The target is plastocyanin from Planococcus koreensis: MSSKKFGLMLSAGILMLGACGEETPEAPEAESGAASELLSNGDKTSFVFKEEGEYSIFCEPHPIMEMTVIVEEGADQSGEVAIDIANYAFSENNITVAPGTTIVWTNKEQLEHNVSIK

The starting design is a 74-residue minibinder: QLSIMEVAKLIVKLIAEADKNPEAVSWKEVSEAADELDEIYMEAKRLGEDNPRVQRRMERLARRIERLIRRAQQ

Predicted structure:
Amino acid sequence: MSSKKFGLMLSAGILMLGACGEETPEAPEAESGAASELLSNGDKTSFVFKEEGEYSIFCEPHPIMEMTVIVEEGADQSGEVAIDIANYAFSENNITVAPGTTIVWTNKEQLEHNVSIK
Amino acid sequence: QLSIMEVAKLIVKLIAEADKNPEAVSWKEVSEAADELDEIYMEAKRLGEDNPRVQRRMERLARRIERLIRRAQQ
């Protein structure tokens, strides 16, 4: 056994091997150049927004579709925020969220879309 | 002259009609119209929205979309 593998197994943690058993992976961090896969009707994608700033979001196959995410301390919206993709648009043109917010986009229409960060 | 925004509004209306009456307007037809608008948009970025070729393409697309909308409303 490795000298520190017991620490990795953790006295309680190895017995709680399910501690690494998150039900779903954490959302990837939002950053310039990040993009989701194409979303079919009903599919979801998400990004976590950790750093303060302004993020320009667009749909790669439909670059007319854009929205802005502003990340700033003290914003009213936090935790997990839902945005719909429908009617050839994102449901919000602009949104302000607190650092650490996860935004989840759901494609609500038959046209395929994605979420890409400039 | 037509703008990209005006044709995009026609796409939104077409989507609504296809949702209500998918037997009259298929999602393939909607997708083809949206794809054409995006190609026109990319050409407009290179040549200018006022370019005569861009304008002709937008006019043709607008007429196609309007026909599909009328079909769905019958």
């Amino acid at each position: 056994m490795s000298s520190k593998k017991f620490g990795l197994m953790l006295s309680a943690g190895i017995l709680m091997l399910g501690a690494c058993g998150e039900e779903t992976p954490e959302a990837p961090e939002a950053e310039s150049g990040a993009a989701s896969e194409l979303l079919s009707n009903g599919d979801k994608t998400s990004f976590v927004f950790k750093e303060e700033g302004e993020y320009s979001i667009f749909c790669e196959p439909h670059p007319i579709m854009e929205m802005t995410v502003i990340v700033e301390e003290g914003a009213d919206q936090s935790g997990e925020v839902a945005i719909d993709i429908a009617n050839y648009a994102f449901s919000e043109n602009n949104i302000t969220v607190a650092p650490g917010t996860t935004i989840v986009w759901t494609n609500k229409e038959q046209l395929e879309h994605n979420v890409s960060i400039k | 002259q037509l703008s990209i925004m005006e044709v995009a509004k026609l796409i939104v209306k077409l989507i609504a009609e296809a949702d209500k009456n998918p037997e009259a307007v298929s999602w393939k037809e909607v997708s083809e119209a949206a794809d054409e608008l995006d190609e026109i948009y990319m050409e407009a970025k290179r040549l200018g929205e006022d370019n005569p070729r861009v304008q002709r393409r937008m006019e043709r697309l607008a007429r196609r979309i309007e026909r599909l909308i009328r079909r769905a409303q019958q």

The site lies mostly on target loops, comprising P61 through I64, N87 and Y88, and E109 through L111, plus the strand residue E66. Every target residue named here is numbered above 60, and every binder residue below 50. All structures and binding outcomes come from computation, and none from experiment.

At the start, binder helix 1 rests I11 against Y88, and I15 against Y88 and L111. Along helix 2, W27 meets Q110, V30 meets L111, A34 meets Y88 and L37 meets I64. D38 lies against H62 and hydrogen-bonds to Y88, while Y41 covers P63 and I64. Each mutant carries one swap and is compared with the template, the best design so far.

Q: What does L37->F do on helix 2?

A: The mutant outperforms the starting design in silico and becomes the template. Leucine reaches only target I64, whereas phenylalanine spans I64 and Y88, and binder M42 now settles against P63. The broader nonpolar coverage plausibly explains the gain.

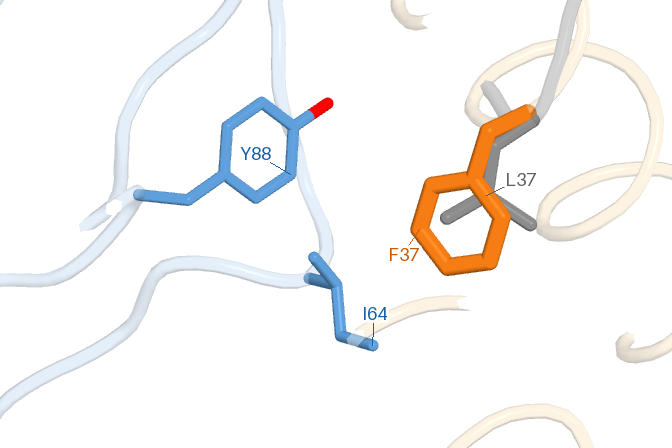
L37->F beside target I64 and Y88, with the old side chain gray, the new one orange and target residues blue. In every panel, a dashed line is a polar contact in that particular model; some don't hold up in repeat predictions, and the text doesn't count them.

Q: One turn along, how does Y41->H fare?

A: It is predicted to bind more weakly, so Y41 stays. Histidine keeps tyrosine's contact with target I64 but loses P63, as does binder M42. Aromatic rings often stack well on proline, and this smaller, more polar ring may fall short of it.

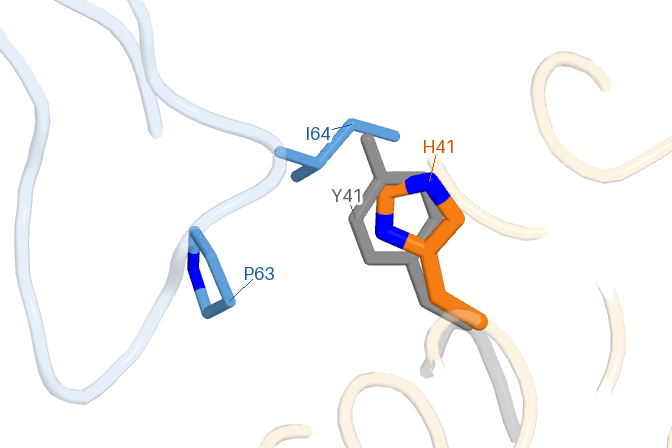
Y41->H with target P63 and I64.

Q: What comes of adding one carbon with V30->I on helix 2?

A: The swap is predicted to be very damaging and is dropped. Valine only grazes target L111 in this template, and with isoleucine the binder cannot be placed reliably. Space may be tight here, but there are no dependable new contacts to confirm that.

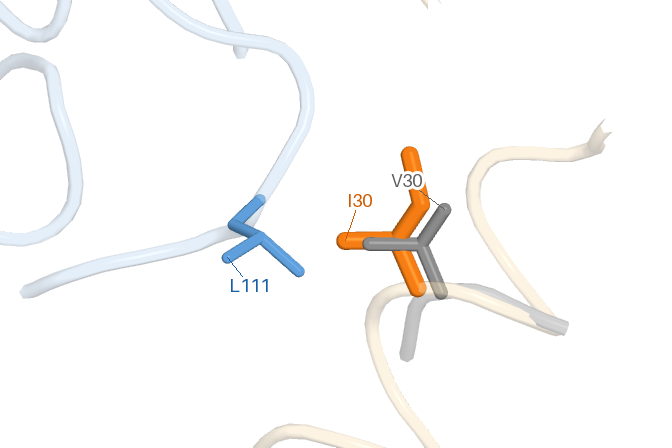
V30->I with target L111.

Q: What happens when A8->K puts a long, charged side chain on helix 1?

A: This mutant is predicted to bind more tightly and becomes the template. Alanine brushes target I64, while lysine brushes both I64 and Y88. Its hydrocarbon stem may extend the interface, though such faint contacts explain little.

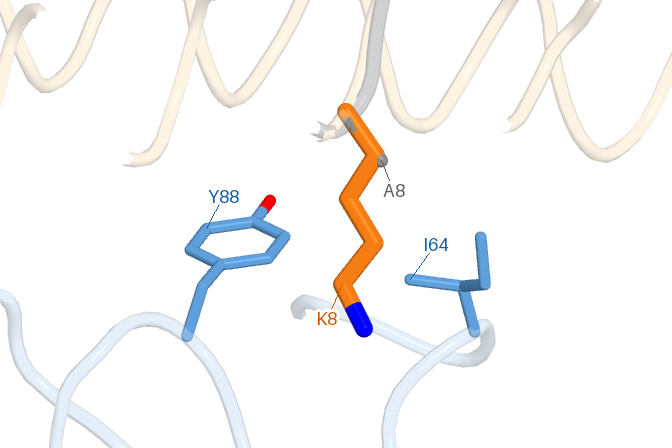
A8->K with target I64 and Y88.

Q: With K8 in place, what does Y41->H do?

A: It again underperforms in silico and is set aside. Histidine holds only target I64, and both it and binder M42 lose P63. The repeat suggests that tyrosine helps seat this end of helix 2.

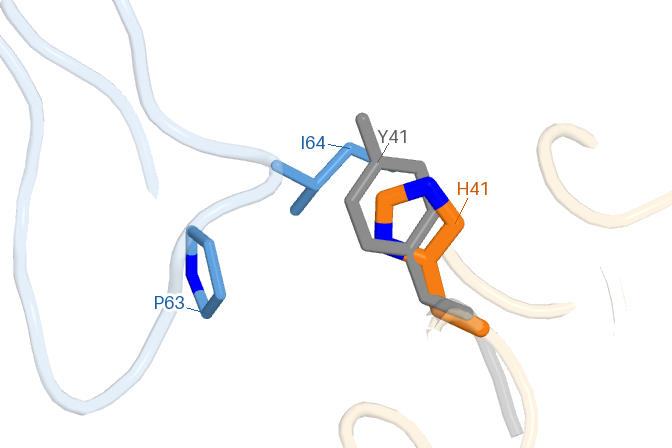
Y41->H beside target P63 and I64.

Q: What about a ring next door, through M42->Y?

A: Predicted binding weakens, and the template keeps methionine. Both side chains lie against target P63, so the contacts do not explain the difference. A flexible chain may simply fit there more easily.

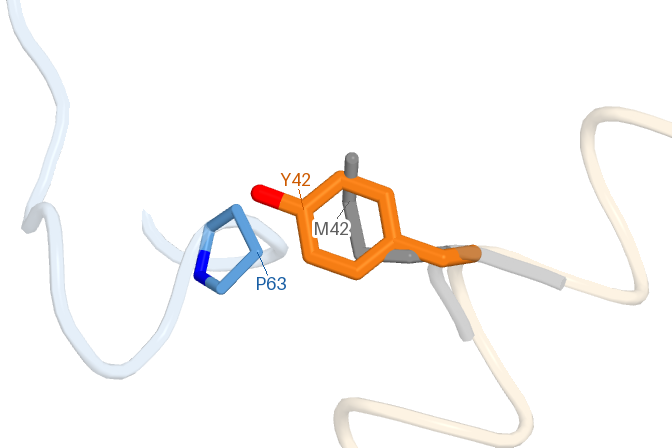
M42->Y with target P63.

Q: Near the start of helix 1, how does I4->L fare?

A: It underperforms the template in silico and is dropped. Isoleucine has a glancing contact with target I64, while leucine makes no lasting contact with the target. The two are the same size, so the position of the branch may matter.

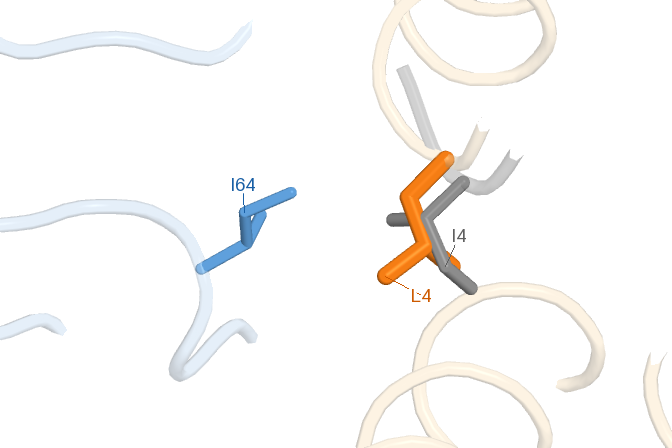
I4->L with target I64.

Q: What does a polar side chain do on helix 2 in V30->Q?

A: The mutant is predicted to bind much more weakly, so V30 remains. In this template valine sits firmly against target L111, which glutamine only skims. Binder W27 also loses L111, although I15 gains E109. Together with the isoleucine result, this suggests a need for a compact nonpolar residue.

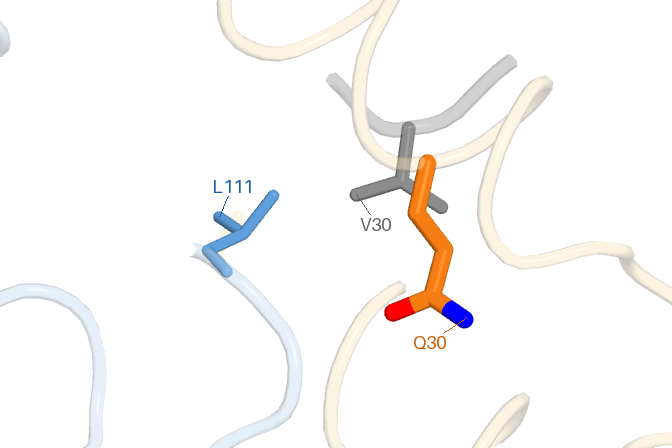
V30->Q with target L111.

Q: What follows when D38->S removes a charge from helix 2?

A: The swap is predicted to be highly advantageous, and the mutant becomes the template. Aspartate lies against target H62 and P63 and hydrogen-bonds to Y88, whereas serine hydrogen-bonds to the backbone of P61. Binder K8 closes in on I64, while the contacts of V12 with N87, W27 with L111 and A34 with Y88 loosen or disappear. Burying a carboxylate is costly, so a small neutral hydroxyl with a backbone partner probably suits this spot better.

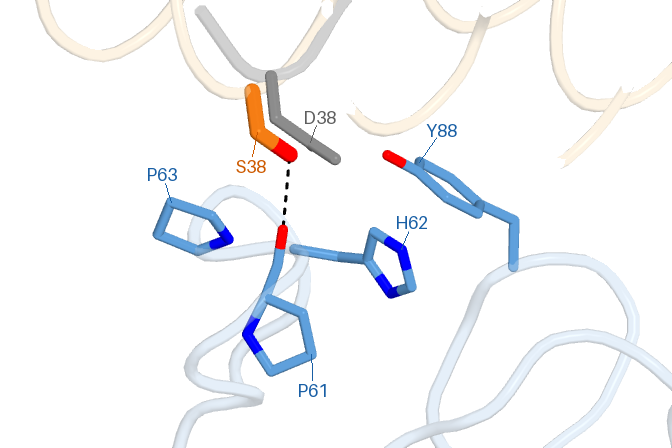
D38->S with target P61, H62, P63 and Y88.

Q: Back on helix 1, what is the effect of V12->L?

A: Weaker binding is predicted, and valine stays. Valine lightly touches target N87 and Y88. Leucine presses against N87, but binder K8 loses its hold on I64, a trade that may cost more than it returns.

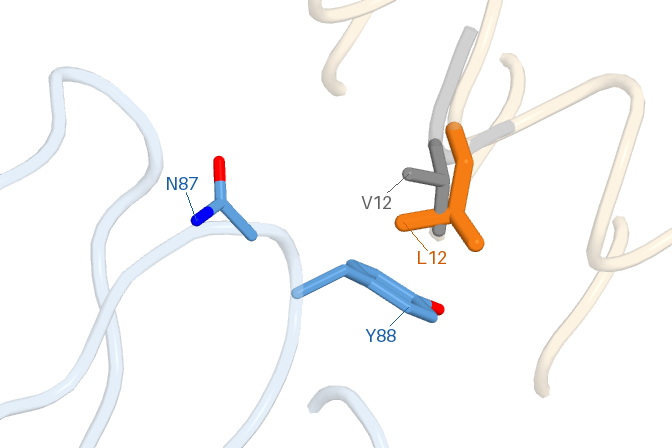
V12->L with target N87 and Y88.

Q: How does S31->T, on helix 2, compare?

A: It is predicted to be tolerated, with no clear gain, so the template is unchanged. Either residue just brushes target L111, and the added methyl group apparently finds little to do.

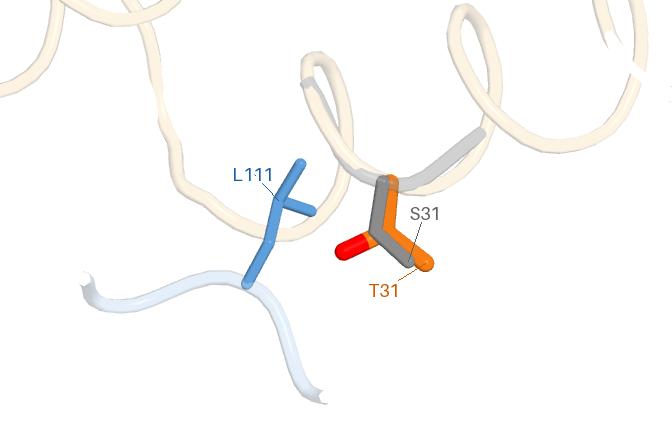
S31->T with target L111.

Q: What about an unbranched chain on helix 1, with I11->M?

A: The mutant performs about level with the template in silico, and I11 is retained. Methionine rests on target Y88 as isoleucine does, suggesting that either nonpolar shape can cover the ring.

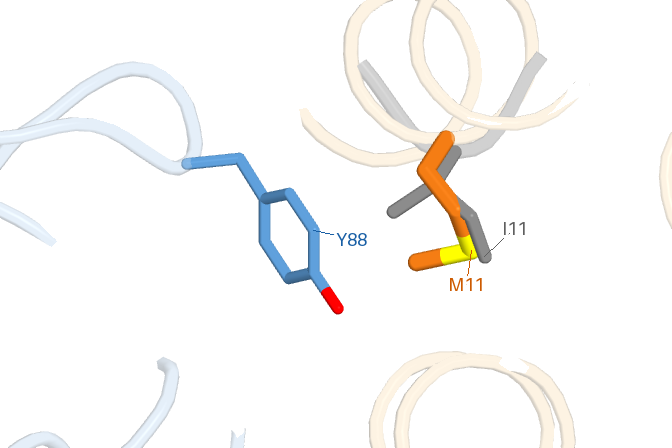
I11->M with target Y88.

Q: What happens when Y41->I trades a ring for an aliphatic side chain?

A: The mutant underperforms by a wide margin in silico and is discarded. Isoleucine keeps target I64, but P63 loses its contacts with both binder positions 41 and 42. Histidine shows the same pattern, so tyrosine's reach and broad face seem to matter more than hydrophobicity alone.

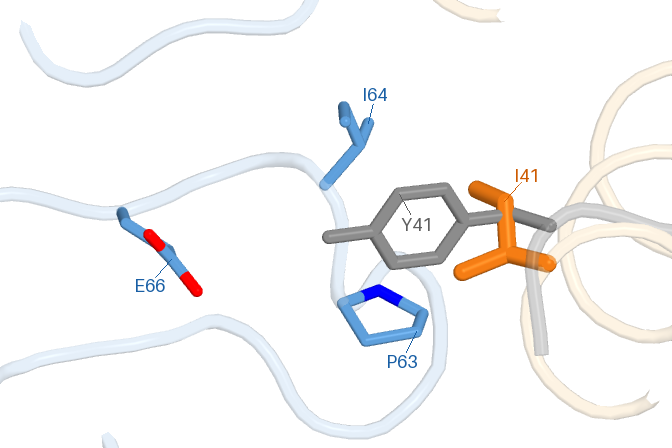
Y41->I with target P63, I64 and E66.

Q: How does a positive charge fare on helix 1 in I11->R?

A: It is predicted to be severely damaging, and the template stands. Isoleucine lies against target Y88, while the arginine mutant yields no trustworthy bound arrangement. Since methionine is tolerated, the likely problem is a bulky charged group at a nonpolar contact.

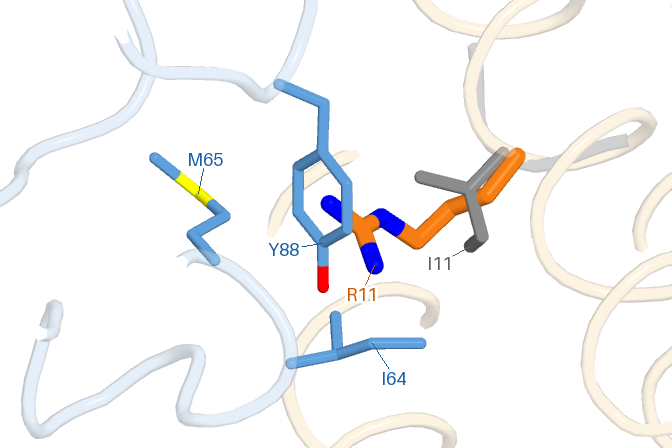
I11->R laid onto the earlier design's pose, with target I64, M65 and Y88.

Q: And a negative charge on helix 2, in F37->E?

A: Predicted binding is about the same, so F37 stays. Glutamate preserves the contacts with target I64 and Y88 and adds a hydrogen bond to Y88. Binder A34 now lies against Y88 and hydrogen-bonds to it through its own backbone, and V12 meets N87. These gains may offset the cost of partly burying a charge.

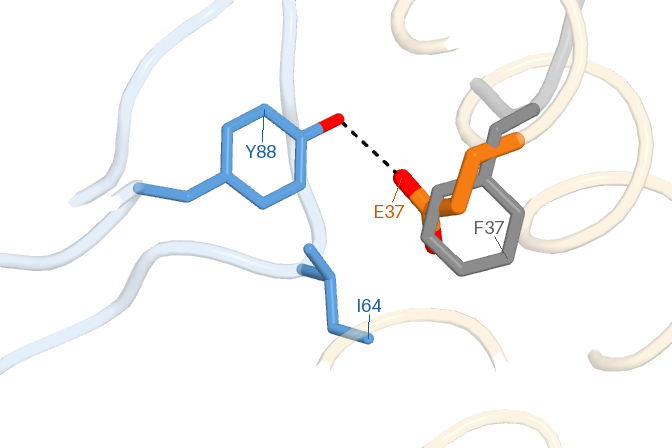
F37->E with target I64 and Y88.

Q: At the same position, what does F37->M do?

A: This swap is predicted to be tolerated but is not carried forward. Methionine touches target I64 and Y88 more lightly than phenylalanine does. Binder A34 gains contact with Y88, while binder K45 comes near the like-charged target K118. Gains and losses may roughly cancel, and a ring appears optional here.

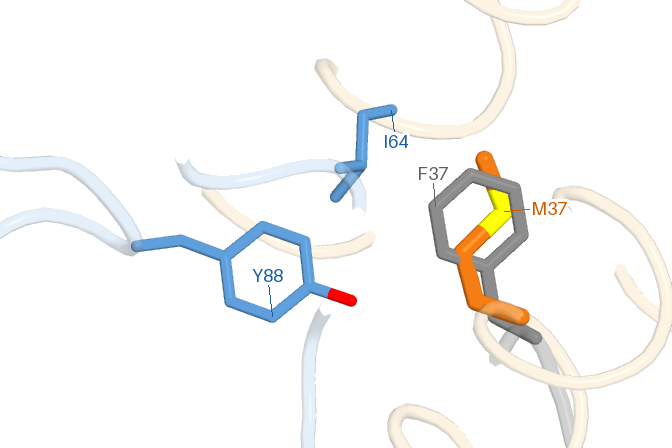
F37->M with target I64 and Y88.

Q: What comes of replacing an acid on helix 2 with D35->Q?

A: The mutant roughly matches the template in silico, and D35 is kept. Aspartate only skims target H62, and glutamine has no persistent partner on the target, so this position seems to contribute little.

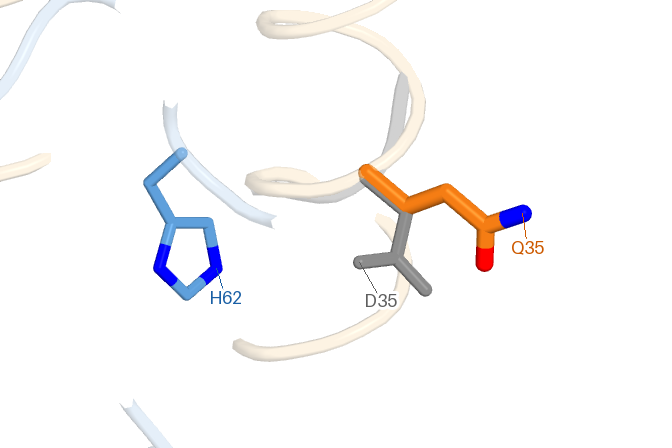
D35->Q with target H62.

Q: Next to it, how does A34->E fare?

A: Far weaker binding is predicted, so alanine remains. Alanine lightly touches target H62, Y88 and L111, whereas glutamate presses against H62 and Y88 and hydrogen-bonds to both. The added contacts do not explain the outcome. Crowding, or stripping water from the carboxylate, may outweigh them.

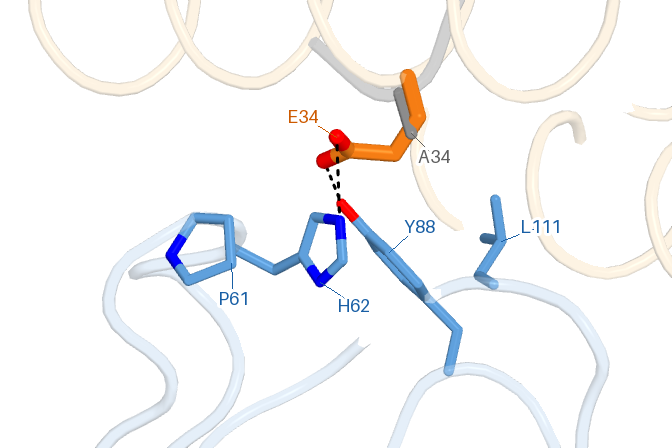
A34->E with target P61, H62, Y88 and L111.

Q: What does a nonpolar side chain do on helix 2 in S38->V?

A: The mutant underperforms in silico, and serine stays. Valine leans on target H62 but has no hydroxyl to bond with the backbone of P61. Binder M42 loses P63, while V12 gains N87. Both valine and aspartate lack serine's backbone bond, which supports the idea that its small size and hydroxyl matter.

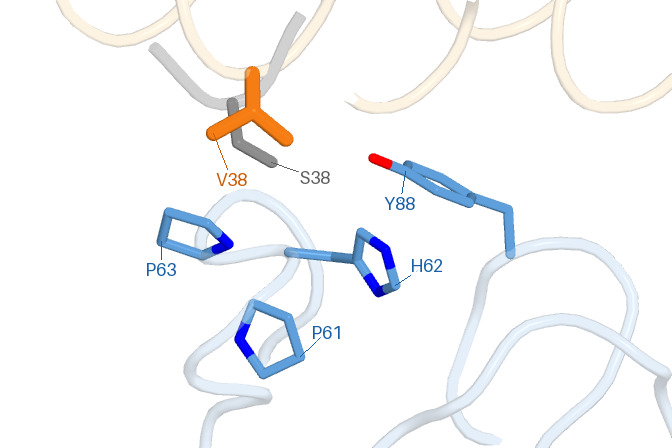
S38->V with target P61, H62, P63 and Y88.

The best design overall carries L37->F, A8->K and D38->S: QLSIMEVKKLIVKLIAEADKNPEAVSWKEVSEAADEFSEIYMEAKRLGEDNPRVQRRMERLARRIERLIRRAQQ

It far outperforms the starting design in silico, and its interface is predicted with confidence.

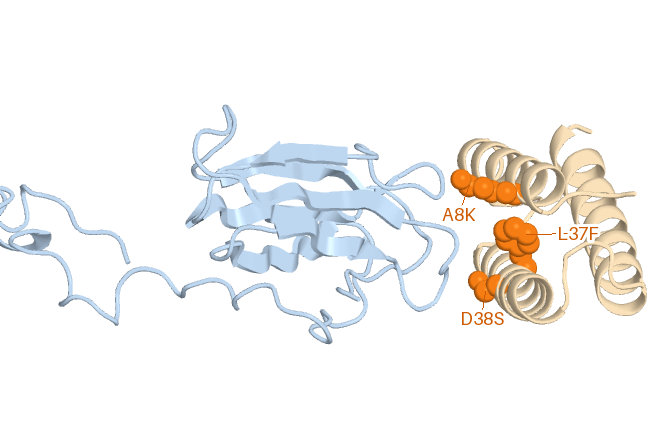
The whole final complex, with the target pale blue, the binder pale orange and the side chains that differ from the start as orange spheres.

The predictions favor a binder that covers target P63, I64, Y88 and L111 with nonpolar surface. On binder helix 1, that means lysine at position 8, lying against I64 and Y88 in the final model, and isoleucine or methionine at 11 against Y88. I4 and V12 are each preferred to leucine. I15 bridges Y88 and L111, and W27 on helix 2 meets Q110, but neither is tested by a swap.

Elsewhere on helix 2, the predictions favor compact valine at 30 against L111 and small alanine at 34. Position 37 does best with a side chain that reaches both I64 and Y88, with phenylalanine, glutamate and methionine about equal. Serine at 38 supplies a hydrogen bond to the backbone of P61, tyrosine at 41 spans P63 and I64, and methionine at 42 adds cover on P63.

They disfavor larger residues at 30, arginine at 11, acids at 34 or 38, valine at 38, tyrosine at 42, and replacements at 41 that give up P63. On this target, extra contacts alone do not ensure tighter predicted binding, and the size and polarity of each side chain seem to count for more.